The target is a plasmid stabilization protein from Dyadobacter.

Target sequence: MALKIIWSPRALDNFQNVIAYLEESWDEQVIRTFVKRTEKIIKIVAEHPEIFRLVSKKRQIREAVITKHNLLIYKATDTHILLLAIFDTRQHPRRKRIF

Starting minibinder sequence: DEEEEEEEERLIRAIFNRLGGVNLLQAYLIRKFVRRFRRRRRHHHHHHHHEESEEERREFRAILRRLARGEITPEEAIEEIEALLA

Structure prediction before any mutation:
């Protein structure tokens, strides 16, 4: 039922950069809350890959909101979910336009 | 050294691909230990014997390899890392 999750190197790097940003100003509980919310969104995507907004019909790329400042960008195939990026709009607004 | 860090980053990516859909919090905790261990290595370089540090680095990487291969659980890996860093 749930598709396998694969992290691209970009998505992993993005995730780690959001964590580093949060560590500068926030305590561990805030960071763990972000991680748990990201996990929840990924689980929903794995079970229902079509549920979130399509941002490229041609490439079948979708976005899911993690927080108001973080978007999960992913592509679903028949066998797996490829996590393409996690955008942090406060640091890298231009990266959204690449997709 | 750079080769050690490259292997650690490769193992972290493998661990995230294994855990990061279902056990992302545990993957995050493992990555946090990697950073803590790297900080500790830098302090040991300034103050302590290289031979002890090298043995700790070898054992740490072995734990990561076993976790990435599915030979131990994330909980077991965390326990082993905590014992190593004690």

All structures and binding effects described here are predicted by computation, and none has been measured in a laboratory.

Round 1 introduces G21I/L29Y, and the design underperforms the starting binder in silico. Ile21, in the loop between the binder's first two helices, packs against target Ile5, while Tyr29 in helix 2 hydrogen-bonds to target Glu28 and Arg32. However, the backbone of binder Asn23 and Leu24 lets go of target Glu39, and binder Tyr28 loses its hydrogen bond to target Glu28. The new contacts may come at the expense of the loop's seating. The starting design remains the running best.

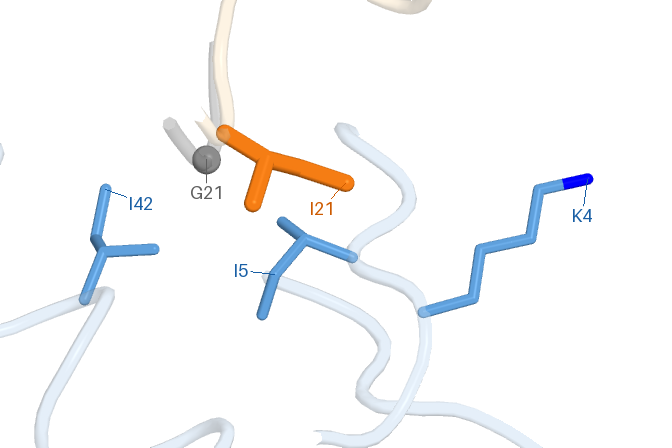
Close-up of G21I with target Lys4, Ile5 and Ile42, with the old side chain in gray, the new one in orange and target residues in blue. Here and below, any dashes link polar atoms that lie close in one sampled model; some don't hold up in repeat predictions, and the text doesn't count them.

In round 2, G20I/Y28W lowers predicted affinity and is set aside. Trp28 retains the tyrosine's packing on target Ile19, Ile31 and Val35, but not its hydrogen bond to target Glu28. Ile20 reaches from the loop onto target Trp7, Leu12 and Phe15, the patch already used by binder Phe16. Phe16 leaves Trp7, binder Asn17 loses its hydrogen bond to the Trp7 backbone, and binder Arg13 leaves Leu12, suggesting that the added bulk displaces helix 1.

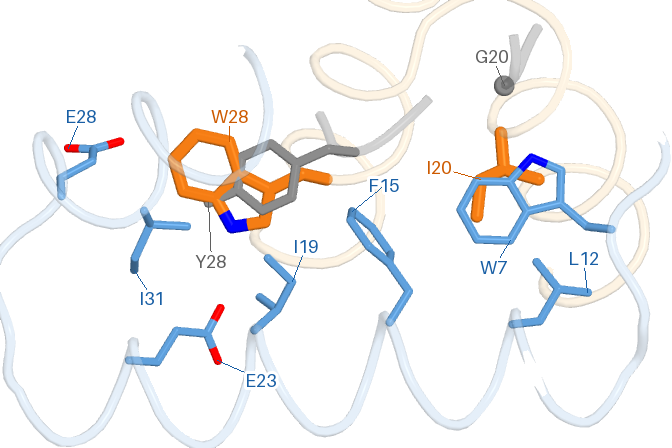
Close-up of G20I/Y28W with target Trp7, Leu12, Phe15, Ile19, Glu23, Glu28 and Ile31.

Round 3 combines N17L/G21I/R31S, which the calculation strongly disfavors. No reliable pose emerges, so only the former contacts can be read. Binder Asn17 hydrogen-bonds to the backbone of target Trp7, which a leucine side chain cannot do, and binder Arg31 lies against target Gln16. Any of the three mutations could contribute, and all are dropped.

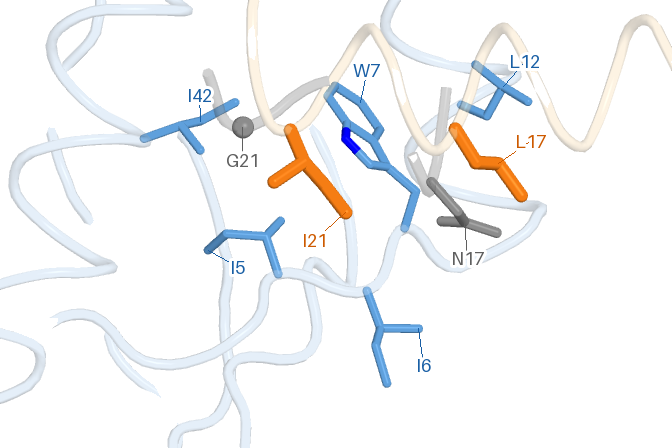
Close-up of N17L/G21I with target Ile5, Ile6, Trp7, Leu12 and Ile42.

With Y28A alone in round 4, the modelled interaction gets much weaker, and the binder cannot be placed with confidence. Alanine removes both the ring that covers target Ile19, Ile31 and Val35 and the hydroxyl that bonds to target Glu28. In this background, helix 2 apparently depends on the tyrosine to cover that hydrophobic surface, and Tyr28 stays.

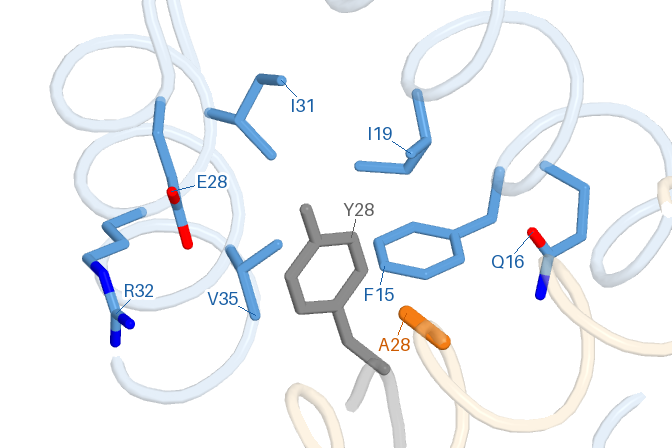
Close-up of Y28A with target Phe15, Gln16, Ile19, Glu28, Ile31, Arg32 and Val35.

Round 5 tests F16P/K32A/R35K. Predicted affinity falls sharply, again without a dependable pose. Proline replaces the ring that sits on target Trp7, Leu12 and Phe15, and it may distort helix 1 because it lacks a backbone amide hydrogen. Ala32 cannot form the lysine's salt bridge to target Glu28, whereas Lys35 keeps the charge that pairs with target Glu23. The individual costs are unresolved, and none of these mutations is kept.

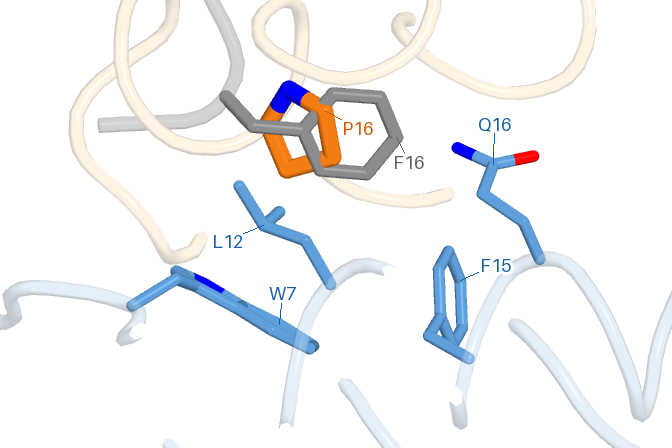
Close-up of F16P with target Trp7, Leu12, Phe15 and Gln16.

E51H, in round 6, leaves predicted affinity essentially unchanged. Position 51 lies in binder helix 3, where neither glutamate nor histidine makes a lasting contact with the target. The mutation is not retained.

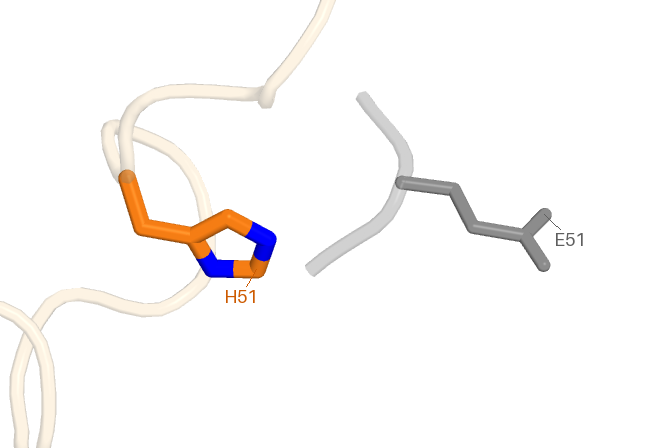
Close-up of E51H, with the old binder laid onto the new pose and no target residue near enough to draw.

Round 7 makes R35H, which performs about as well as the running best in silico. Histidine, shorter and mostly uncharged, gives up the salt bridge to target Glu23. Binder Arg31, one helical turn away, takes over that pairing and also packs on target Ile19, which may offset the loss. The starting design still stands.

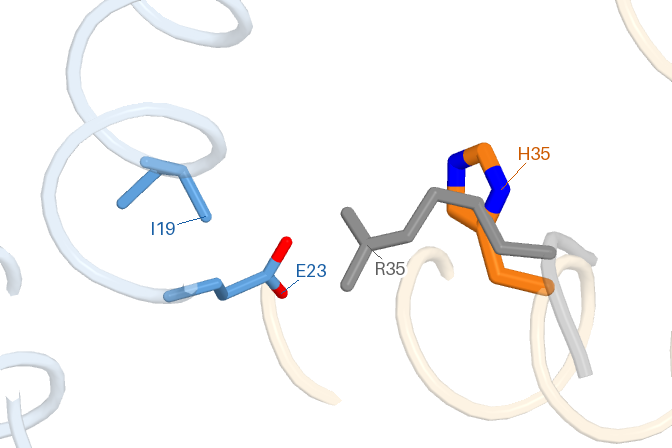
Close-up of R35H with target Ile19 and Glu23.

In round 8, V22D is favored by the calculation and becomes the running best. Like the valine, this loop aspartate only grazes target Glu39 and Lys43. A backbone hydrogen bond to Glu39 shifts from binder Asn23 to Leu25. A negative charge near Lys43 could help, but these contacts do not clearly explain the gain.

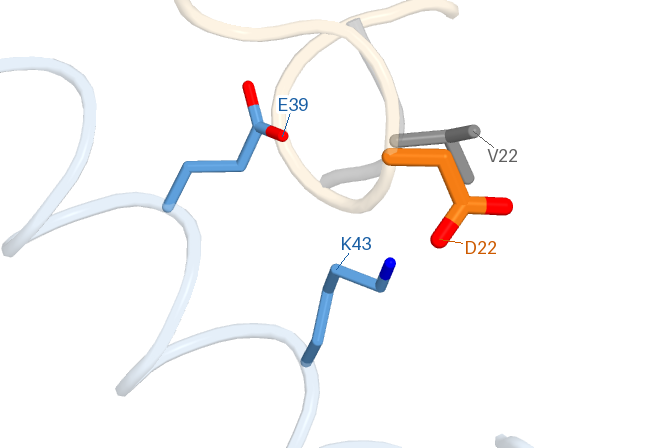
Close-up of V22D with target Glu39 and Lys43.

Round 9 adds G21A/Y28A/K32R. The design outperforms the running best in silico, and all three mutations are carried forward. Ala21 packs on target Ile42 and Lys43, which glycine hardly reaches, and Ala28 sits against target Phe15 and Val35. Binder Arg32 keeps the salt bridge to target Glu28, adds one to Glu23 and lies across Ile19 and Ile31. The backbone bonds from binder Leu24 and Leu25 to target Glu39 disappear. Y28A alone is strongly disfavored in round 4, so context matters: arginine plausibly covers the surface that tyrosine vacates, though Ala21 and Asp22 may also contribute.

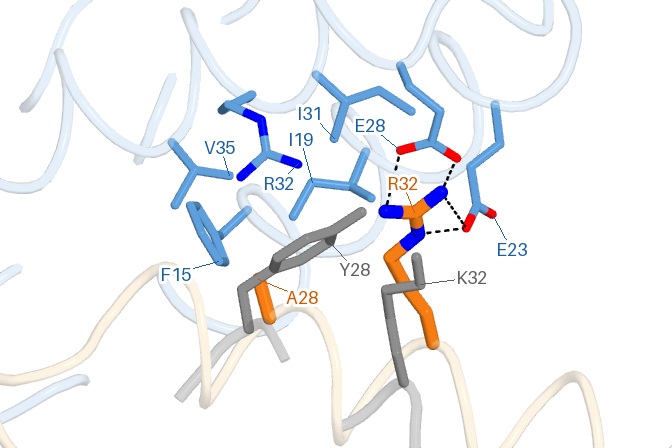
Close-up of Y28A/K32R with target Phe15, Ile19, Glu23, Glu28, Ile31, Arg32 and Val35.

When round 10 applies the reversion R32K, the modelled interaction gets weaker. Lysine holds on to target Glu23 but loses Glu28, Ile19 and Ile31, while binder Leu24 slips off target Val35 and Thr38. Since the charge is unchanged, arginine's advantage beside Ala28 probably lies in its reach and its broad guanidinium group, which can span both glutamates. Binder Arg32 is kept.

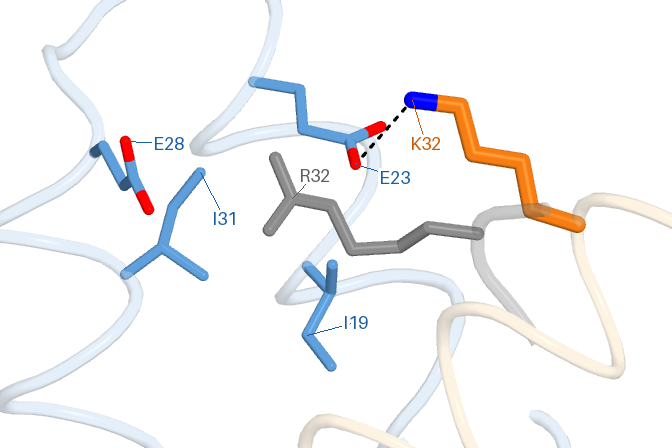
Close-up of R32K with target Ile19, Glu23, Glu28 and Ile31.

Round 11 pairs A21L/L25M, and predicted affinity drops steeply. Met25, in helix 2, touches the same target residues as leucine: Arg32, Val35 and Lys36. Leu21 adds target Glu39 to the alanine's contacts, but neighboring binder Gly20 loses its backbone hydrogen bond to target Trp7. A large side chain at 21 may push the loop out of place, consistent with both Ile21 designs, although this position is never changed alone. Both mutations are discarded.

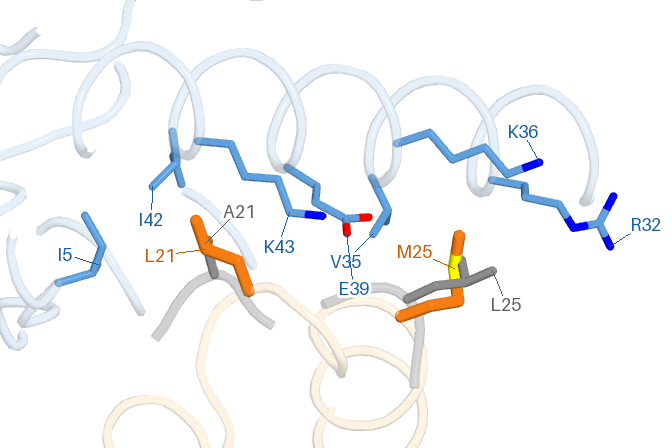
Close-up of A21L/L25M with target Ile5, Arg32, Val35, Lys36, Glu39, Ile42 and Lys43.

The single mutation N17Y in round 12 underperforms the running best in silico by a wide margin. Tyrosine packs on target Ile6 but forfeits the asparagine's hydrogen bond to the backbone of target Trp7, and the bond from binder Gly20 to Trp7 goes too. This target strand seems to need a compact polar partner, which also fits the Leu17 design in round 3. Asn17 remains in the binder.

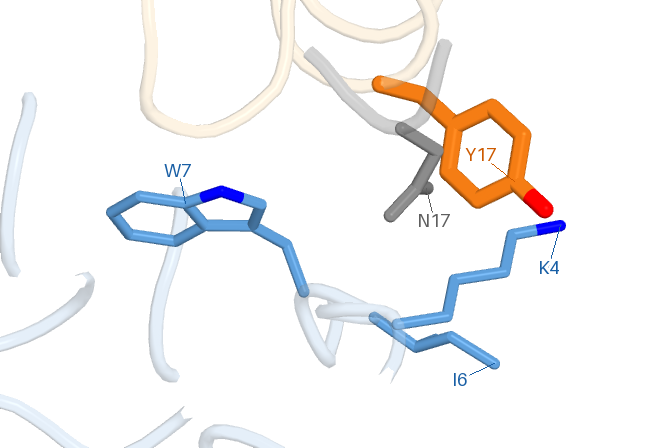
Close-up of N17Y with target Lys4, Ile6 and Trp7.

Round 13 brings R13M/R35Y, with no clear change in the modelled interaction. Met13, in helix 1, extends the arginine's packing on target Leu12 to Pro9. Tyr35 loses the salt bridge to target Glu23 and finds no steady partner. A gain and a loss may cancel, or both may be minor. Neither mutation is adopted.

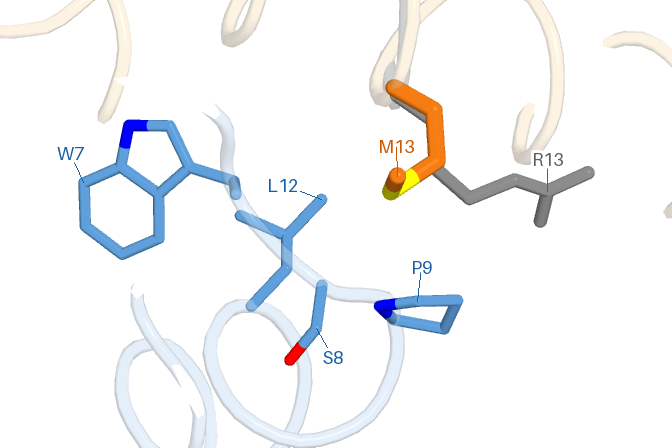
Close-up of R13M with target Trp7, Ser8, Pro9 and Leu12.

With R13L/R31V in round 14, predicted affinity rises, giving a new running best. Leu13 packs on target Trp7 and Pro9 as well as Leu12, and binder Ile12 now joins it on Leu12. Val31 preserves the arginine's contact with target Gln16, while binder Arg32 loses its packing on target Ile31. A branched hydrophobic side chain at 13 plausibly suits this nonpolar patch better than a charged one, but the benefit cannot be divided between the two mutations.

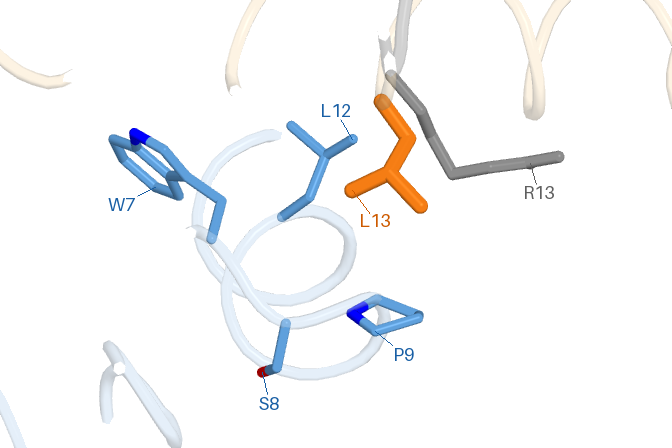
Close-up of R13L with target Trp7, Ser8, Pro9 and Leu12.

Round 15 tries A28V/R35Y, which is disfavored by the calculation. Val28 adds target Ile19 to the alanine's contacts. Tyr35 hydrogen-bonds to target Gln16, replacing an arginine that here packs on target Ala20 and forms salt bridges with Glu23 and Glu24. Binder Gly20 and Leu24 both lose contact with target Trp7. Because Tyr35 is tolerated in round 13, valine may be shifting helix 2, or Arg35 may matter more in this background. The running best is unchanged.

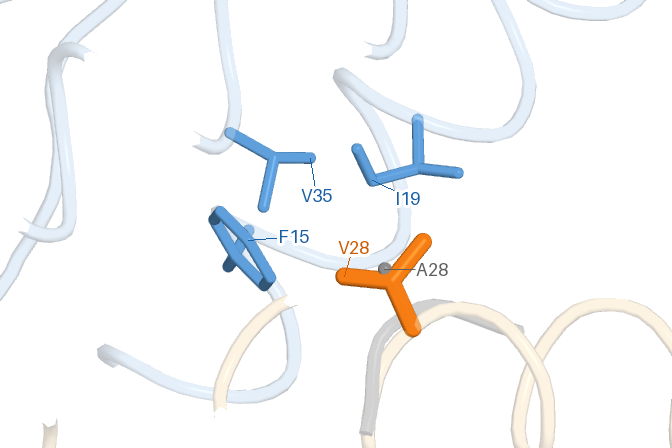
Close-up of A28V with target Phe15, Ile19 and Val35.

In round 16, I12T/G20A/L24F comes out about level with the running best in silico and is not adopted. Phe24 occupies the same site as leucine, against target Trp7, Phe15, Val35, Thr38 and Glu39. Thr12 only brushes target Leu12, and Ala20 lacks the glycine's backbone bond to Trp7. Binder Ala21 and Asp22 also release target Ile42 and Lys43, including a salt bridge from Asp22 to Lys43. New contacts of binder Val31 and Arg35 with target Gln16, and of binder Arg32 with target Ile31, may compensate.

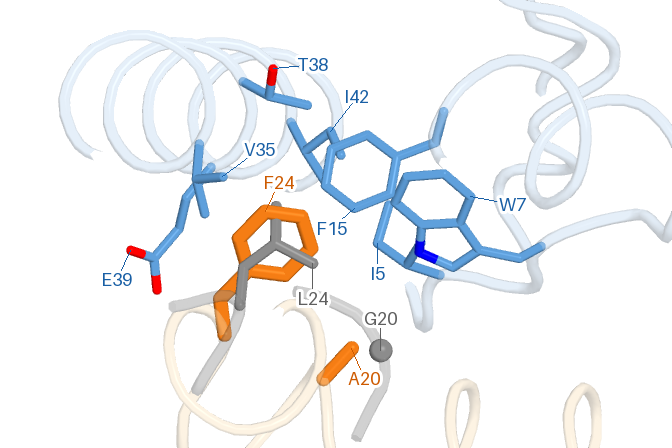
Close-up of G20A/L24F with target Ile5, Trp7, Phe15, Val35, Thr38, Glu39 and Ile42.

The best design overall is that of round 14, carrying R13L/G21A/V22D/Y28A/R31V/K32R. It far outperforms the starting binder in silico, and its interface is predicted with confidence.

Final minibinder sequence: DEEEEEEEERLILAIFNRLGADNLLQAALIVRFVRRFRRRRRHHHHHHHHEESEEERREFRAILRRLARGEITPEEAIEEIEALLA

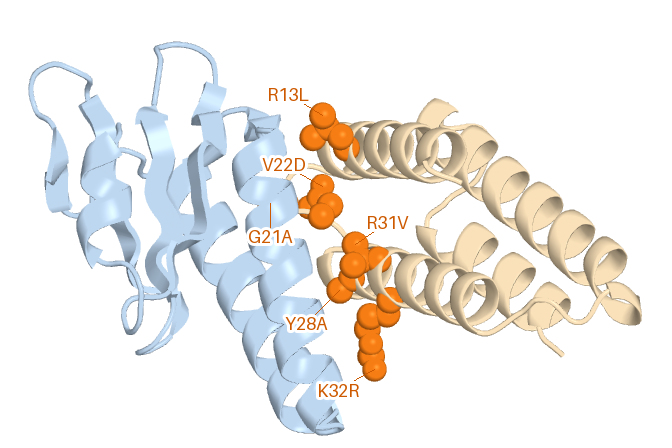
The whole final complex, with the target in pale blue, the binder in pale orange and side chains that differ from the start as orange spheres.

For this target, the predictions favor a hydrophobic center flanked by specific polar contacts. Binder Ile12, Leu13 and Phe16 cover the patch formed by target Trp7, Pro9, Leu12 and Phe15. Leucine or possibly phenylalanine at binder position 24, together with Leu25, continues that cover around target Val35. Beside it, binder Asn17 hydrogen-bonds to the backbone of target Trp7, and the favored loop has small residues at 20 and 21 followed by an aspartate facing target Lys43.

On binder helix 2, the calculations prefer Ala28 together with Arg32, which lies on target Ile19 and bridges Glu23 and Glu28. Binder Arg35 also pairs with the target's glutamates but appears more replaceable, and valine suffices at 31. The predictions argue against losing the asparagine at binder position 17, swapping Arg32 for lysine, or removing Tyr28 without accompanying changes. Bulky residues at 20 or 21 and proline at 16 also look best avoided, though they are tested only in combination. Added packing tends to be disfavored when it costs the hydrogen bonds to target Trp7.